# Swapping side chains on a minibinder against a DUF934 protein

The target was a DUF934 domain-containing protein from Burkholderiales, possibly one domain of a longer chain. Its site comprised two helical stretches and nearby loops, mixing tyrosines, aliphatic residues and arginines. All structures and binding effects here, however plausible, were computed and not measured.

Target sequence: MPEASHPDHLIRAGRLQADDARLFTPEADGPADQTPPDEPGWLVTLATWKAAAATLRARRHPVGVQLPPDARLDELTGPDGELDRAALSFIAIEFPVYTDGRGYSLAQLLRRRYGWDGELRAVGDVMIDTIHYQARVGFDSFLVKPGHDPQRALAAFRTFSVHYQHTYPAPLAA

Starting 65-residue binder: GLTVEDYYELLNFLEREFYEILDDFIKNEDKLSEEERQFYIRMLSKLIKLIPATQKMIIEEIKKQ

Predicted complex (target, then binder):
């Protein structure tokens, strides 16, 4: 029985869940502003978001946006310089290697400069050893790297959850 | 050699440095040159590499006792 037929292993709200998002891949020969069907569960790249923002903002169902580690956050904001909370179901930040510090800075910018209070997901090279520190800077969901044991990752996350409450402040209210 | 307590002190120092550098980056981000930005990113990356390595040393030292 193939164990790998299930979705990737998402830690969210302290629970291991199925990965409920699908990354949209535009056809190479098609228009740059291609978008996924207007259905729940779609994740787009920042490039797709830039090319098709007006269409994506008008959807009945919001999309997630996956940021590369060198993302410029002003490419995600609207004309008012604000993040569109109605159009974004979550923001994902890719870690190409677990030692890449850029995702930590993006998370803190999103939380502290842009006031993002929605789901912030770590994806890519997400390892047991670093989930605690990602949580401390504002990540609240974690897509465990293929080939790693998600039960061990969840256990590690739960072990450090008390520490995370003491060191990462609640969302900025004042 | 270094004790478990020494490694915990090192870990605490590294974690403090990581969050202090990150906080300083966020406060000054809009004023940084590209060279300064890359310096912060390199420091954050070095610290996030060292922190799990130090945790591993603690675990290994505890096992010796």

The binder met the site with two helices. Residues numbered up to 65 below are the binder's, and all higher numbers are the target's.

## Round 1

Predicted binding of the target after L44N/K49H deteriorated. On helix 2, Leu44 had grazed target Gly101, and Asn44 only grazed Ser105. His49 lay against Thr99 as lysine had, so the contacts did not explain the decline.

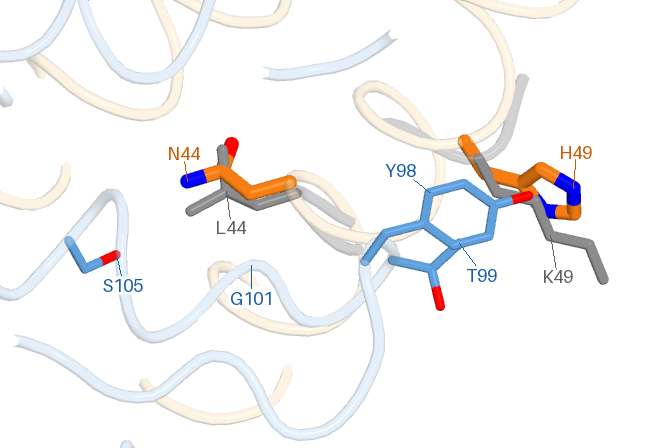
K49H and L44N near target Thr99, Gly101 and Ser105, with old side chains gray, new ones orange and target residues blue. Only one of the repeated predictions is pictured each time, with dashes for its possible hydrogen bonds; the text follows the consensus of the predictions, so the two can differ.

## Round 2

The binder with E15Y/D23L/I51S was a far weaker predicted hit than the best design so far. It could not be placed reliably. Removing two salt bridges, Glu15 to target Arg136 and Asp23 to Arg112, along with Ile51's packing against Tyr133, may have been too much at once.

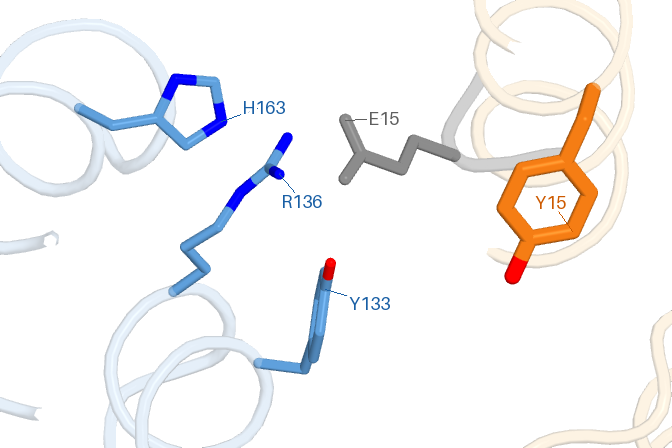
E15Y, laid onto the earlier pose, near target Tyr133 and Arg136.

## Round 3

When I51A/Q55D was introduced, modelled binding declined. Ala51 still reached target Tyr133, but Asp55 lost glutamine's hydrogen bond and packing with that ring and merely brushed Phe160. A new salt bridge from binder Lys56 to Asp129 apparently did not compensate.

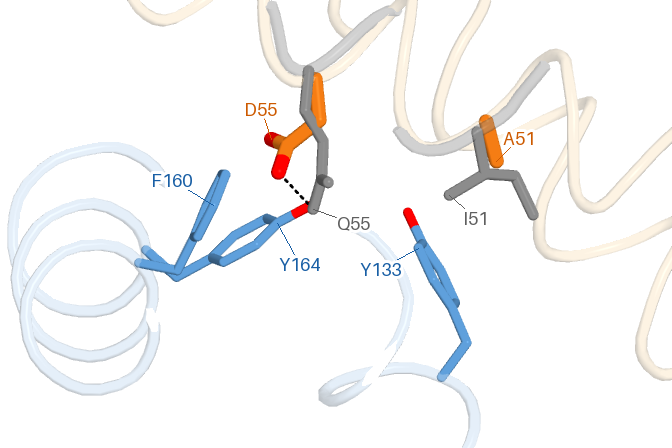
Q55D and I51A near target Tyr133 and Phe160, with the old binder laid onto the new pose.

## Round 4

Predicted binding after Y19L/S45D deteriorated sharply, and no dependable pose emerged. Tyr19 had covered target Arg136 and Val137, hydrogen-bonding to the former, while Ser45 had bonded to the Gly101 backbone. Losing either the ring or the small hydroxyl side chain could have been responsible.

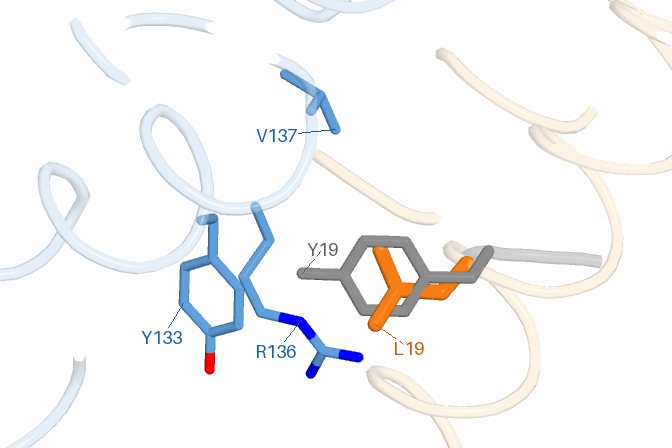
Y19L near target Tyr133, Arg136 and Val137.

## Round 5

The binder with F18W/L22G was predicted to be a far weaker hit, with no trustworthy placement. Phe18 had rested on target Tyr104, and Leu22 on Ser105, Gln108 and Val137. Glycine probably emptied that central spot and loosened helix 1, though the bulkier tryptophan may also have hurt.

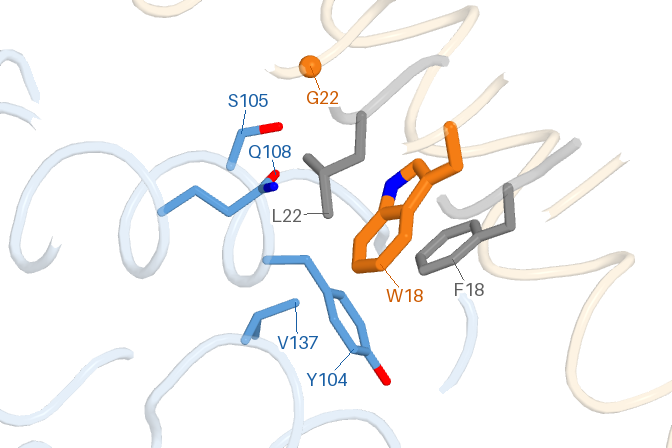
L22G and F18W near target Tyr104, Ser105, Gln108 and Val137.

## Round 6

When E15Q/E29I/I51M was introduced, computed binding held steady. The pose changed, however, and none of the new residues touched the target consistently. Salt bridges to Arg136 and Arg113 and packing against Tyr133 and Leu109 were lost at these positions, leaving the tie unexplained. The starting design was kept.

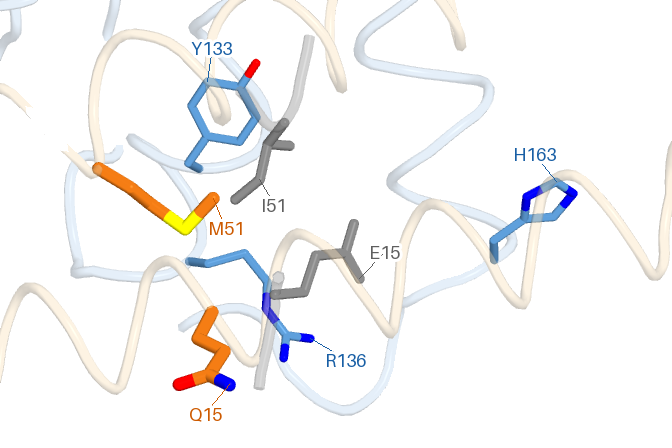
E15Q and I51M near target Tyr133 and Arg136.

## Round 7

Predicted binding after K27S/P52M/Q55R improved. Pro52 had touched only target Asp129, whereas the longer Met52 also reached Tyr98, Thr130 and Tyr133. Arg55 kept glutamine's hydrogen bond to Tyr133 and added a salt bridge to Asp129. Ser27, like lysine, only skimmed Arg112 and Arg113, so the gain probably came from helix 2. This became the best design so far.

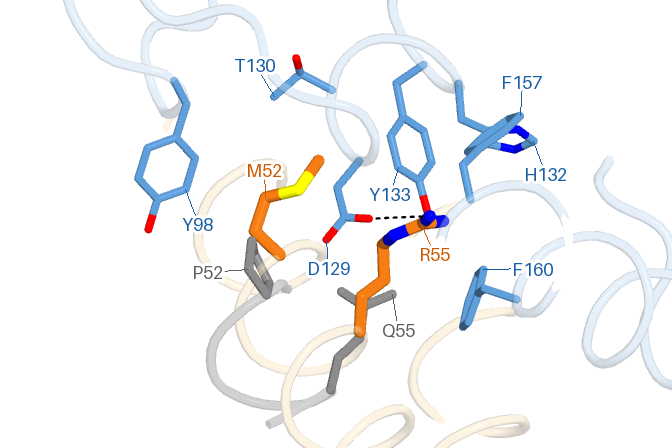
Q55R and P52M near target Tyr98, Asp129, Thr130 and Tyr133.

## Round 8

The binder with F18W/E29Q/I48L was a far weaker predicted hit than the best design so far. Trp18 reached beyond target Tyr104 to Tyr133 and Val137, while Gln29 and Leu48 kept their predecessors' partners. The contacts did not account for the drop, though tryptophan may have crowded the interface.

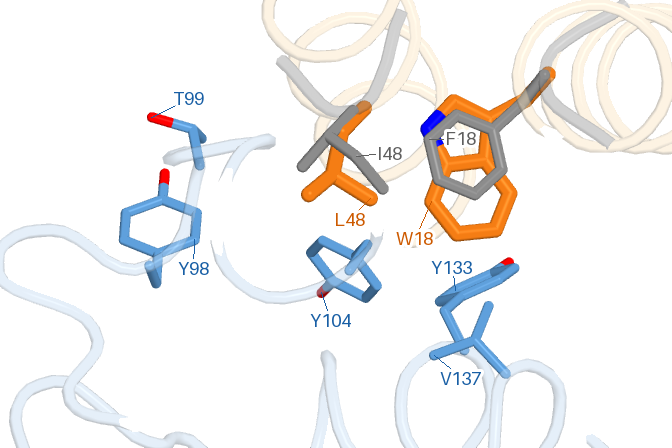
I48L and F18W near target Thr99, Tyr104, Tyr133 and Val137.

## Round 9

When E9V/N12I was introduced, modelled binding held steady. Neither original residue had a lasting target contact. Ile12 now leaned on Tyr168, Val9 brushed it, and binder Tyr8 engaged Tyr164 and Thr167. Extra contact at this edge seemed to add little, and the swaps were dropped.

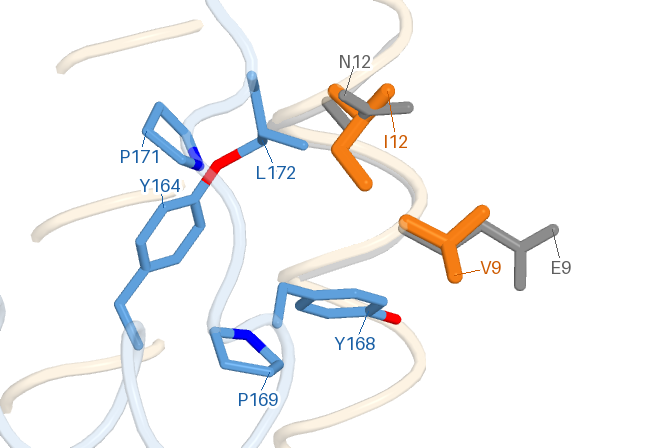
N12I and E9V near target Tyr164 and Tyr168.

## Round 10

Predicted binding after N12S/Y19F/I48M remained comparable. Phe19 and Met48 kept the old contacts and each added target Tyr133, while binder Leu22 lost Val137 and Ser12 stayed uninvolved. The hydroxyl of Tyr19 therefore looked dispensable, but nothing was carried forward.

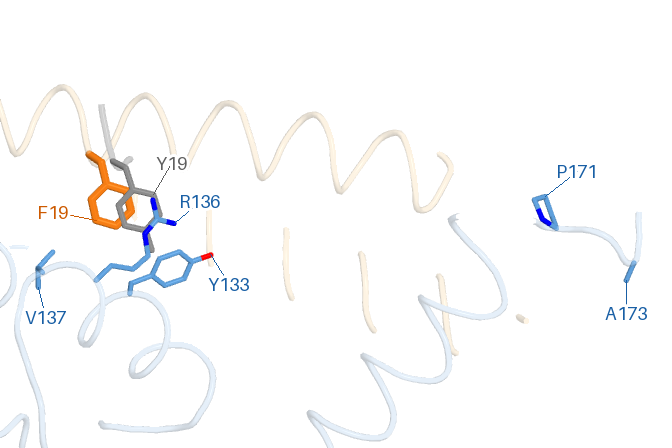
Y19F near target Tyr133, Arg136 and Val137.

## Round 11

The binder with Y19E/I26M was predicted to be a far weaker hit. Glu19 formed a salt bridge with target Arg136 and a hydrogen bond with His132, but gave up the ring's packing. Met26 lost Ser105, Leu109 and the backbone hydrogen bond to Arg113, and binder Asp23 parted from Arg112. The new polar links apparently could not offset these losses.

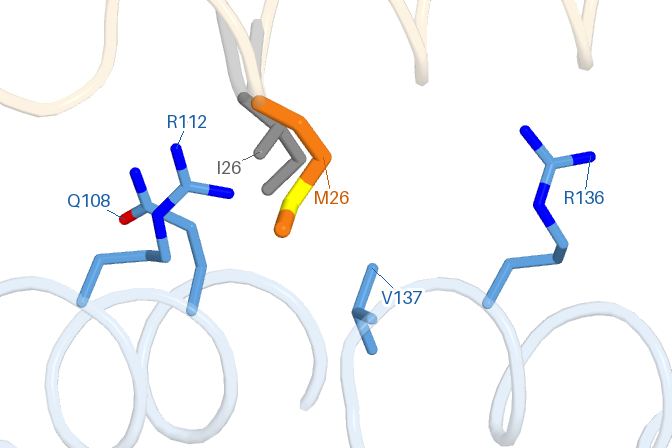
I26M near target Gln108 and Arg112, with the old binder laid onto the new pose.

## Round 12

When I26D/R55Y was introduced, computed binding held steady. Asp26 traded some of isoleucine's packing for hydrogen bonds to target Ser105 and Gln108, suggesting that this spot also accepted a short polar residue. Tyr55 lost arginine's salt bridge and hydrogen bond but lay against Asp129 and Phe160. Neither swap was kept.

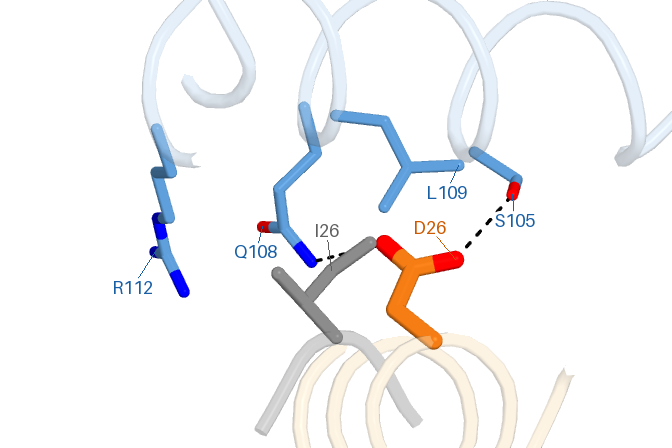
I26D near target Ser105, Gln108, Leu109 and Arg112.

## Round 13

Predicted binding after I51M/I59M remained comparable. Met51 covered target Tyr133 as isoleucine had, and Met59 turned a glancing contact with Phe160 into a fuller one. The extra reach brought no evident benefit, so the round 7 design stayed.

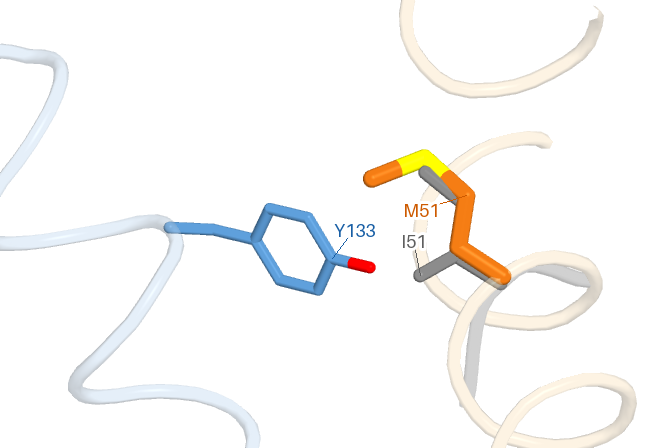
I51M beside target Tyr133.

## Round 14

The binder with Y19F/I26V/S45T was a stronger predicted hit and became the best design so far. Phe19 added target Tyr133, and Thr45 preserved the hydrogen bond to the Gly101 backbone. Val26 left Ser105 but nestled against Arg113. Nearby, binder Ser27 bonded to Arg112, Asp30 paired with Arg113 and Phe25 reached Leu109. The smaller valine may have let helix 1 settle, although no swap was tested alone.

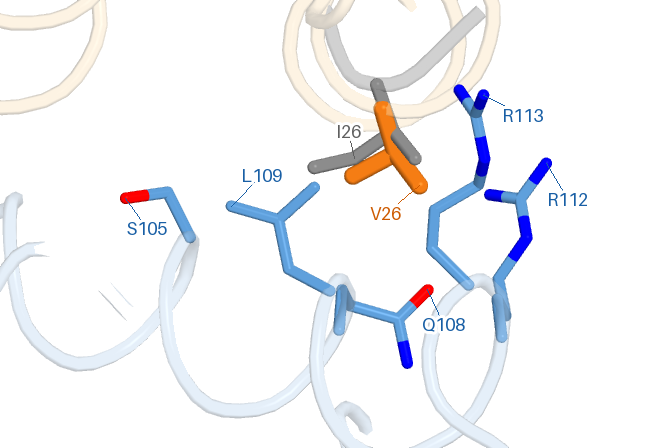
I26V near target Gln108, Leu109, Arg112 and Arg113.

## Round 15

When E29F/I41L was introduced into the best design so far, modelled binding improved. Glu29 had by then been touching only target Leu109, whereas Phe29 covered Arg113 too, plausibly because an aromatic ring suits both leucine and arginine's long side chain. Leu41 kept isoleucine's contact with Arg102, and binder Leu22 and Met52 gained Tyr104 and Thr99, respectively. Both swaps were carried forward.

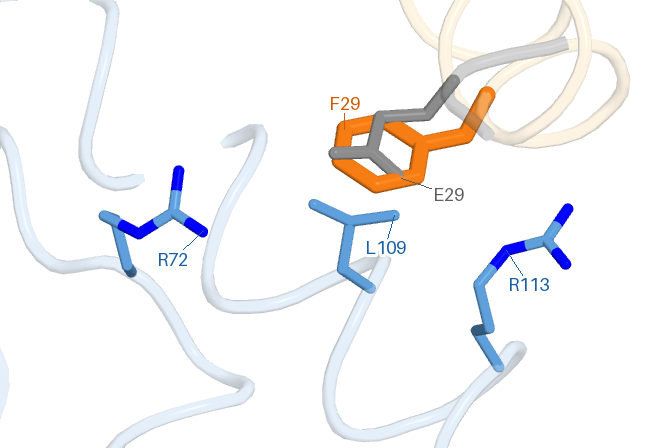
E29F near target Leu109 and Arg113.

## Round 16

Predicted binding after L11A/D23Q/I48L deteriorated, and the pose shifted. Neutral Gln23 lost the salt bridge to target Arg112, Leu48 lost isoleucine's hold on Thr99 and Tyr104, and Ala11 gave up a faint contact with Tyr133. Which swap moved the binder was unclear.

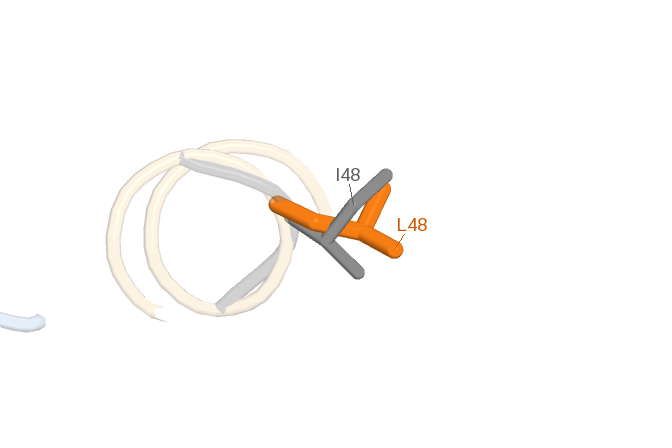
I48L, with the old binder laid onto the new pose and no target residue close enough to draw.

## Round 17

The binder with D24E/F25Y/D30E was predicted to be a comparable hit and was not adopted. Glu30 retained the salt bridge to target Arg113 and added packing there, while Tyr25 kept Ser105 but lost Leu109. Position 24 stayed out of the interface. Such conservative changes seemed tolerable here.

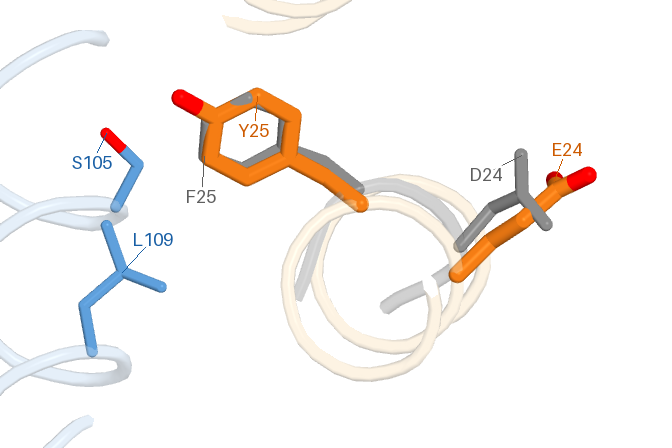
F25Y and D24E near target Ser105 and Leu109.

## Round 18

When L22W/F25N/M52H was introduced, computed binding declined steeply. Trp22 lost target Tyr104 and Ser105 despite gaining a backbone hydrogen bond with Gln108. Asn25 left Leu109 and scarcely reached Ser105, and His52 kept only Tyr98 and Asp129. Thinner packing on both helices was the likely cause.

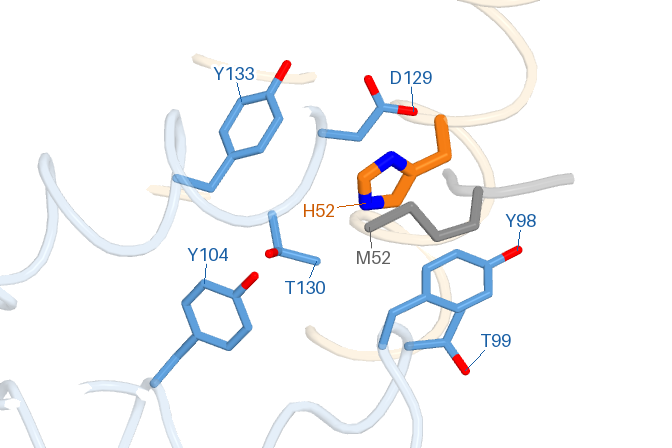
M52H near target Tyr98, Thr99, Asp129, Thr130 and Tyr133.

## Round 19

Predicted binding after F19V/F29H/R55I deteriorated. The binder adopted another pose in which none of the three held a target contact. Removing both phenyl rings and the charge that paired with Asp129 probably weakened several anchors together.

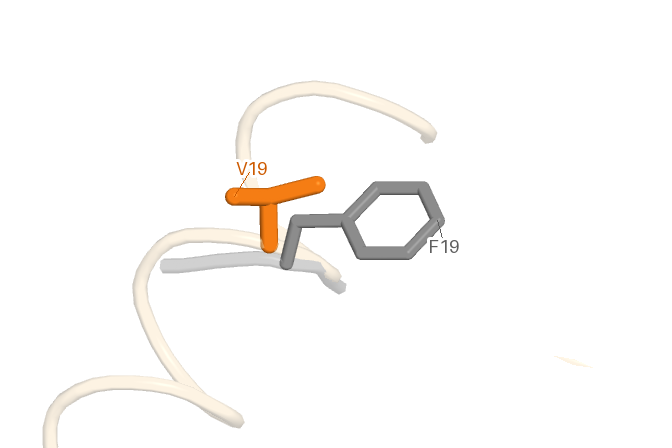
F19V, with the old binder laid onto the new pose and no target residue close enough to draw.

## What the predictions favored

The round 15 design, carrying Y19F/I26V/K27S/E29F/I41L/S45T/P52M/Q55R, was the overall best. It had a confidently modelled interface and was predicted to bind far better than the start.

Final sequence: GLTVEDYYELLNFLEREFFEILDDFVSNFDKLSEEERQFYLRMLTKLIKLIMATRKMIIEEIKKQ

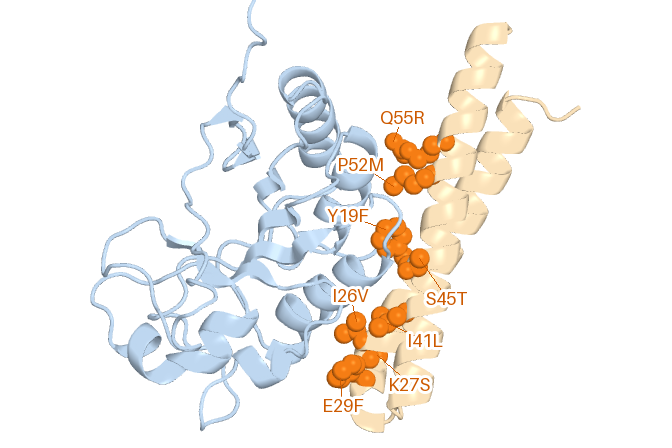
The final complex, with the target pale blue, the binder pale orange and side chains that differ from the start as orange spheres.

Because swaps always came in groups, preferences at single positions remained inferences. On binder helix 1, the predictions favored a hydrophobic core of Phe18, an aromatic ring at 19 and Leu22 over target Tyr104, Tyr133 and Val137. Beyond it, they favored a compact residue at 26 and rings at 25 and 29 around Leu109, with acids at 23 and 30 facing Arg112 and Arg113.

On helix 2, they favored a small hydroxyl side chain at 45 for the Gly101 backbone and isoleucine or methionine at 48 and 51. Met52 spanned target Tyr98 and Tyr133, and Arg55 paired with Asp129, though tyrosine at 55 appeared in a comparable design.

The changes to avoid, each seen only in designs predicted to be weaker, were tryptophan at 18, a non-aromatic residue at 19, glycine or tryptophan at 22, loss of the acid at 23, leucine at 48 and a small side chain at 51.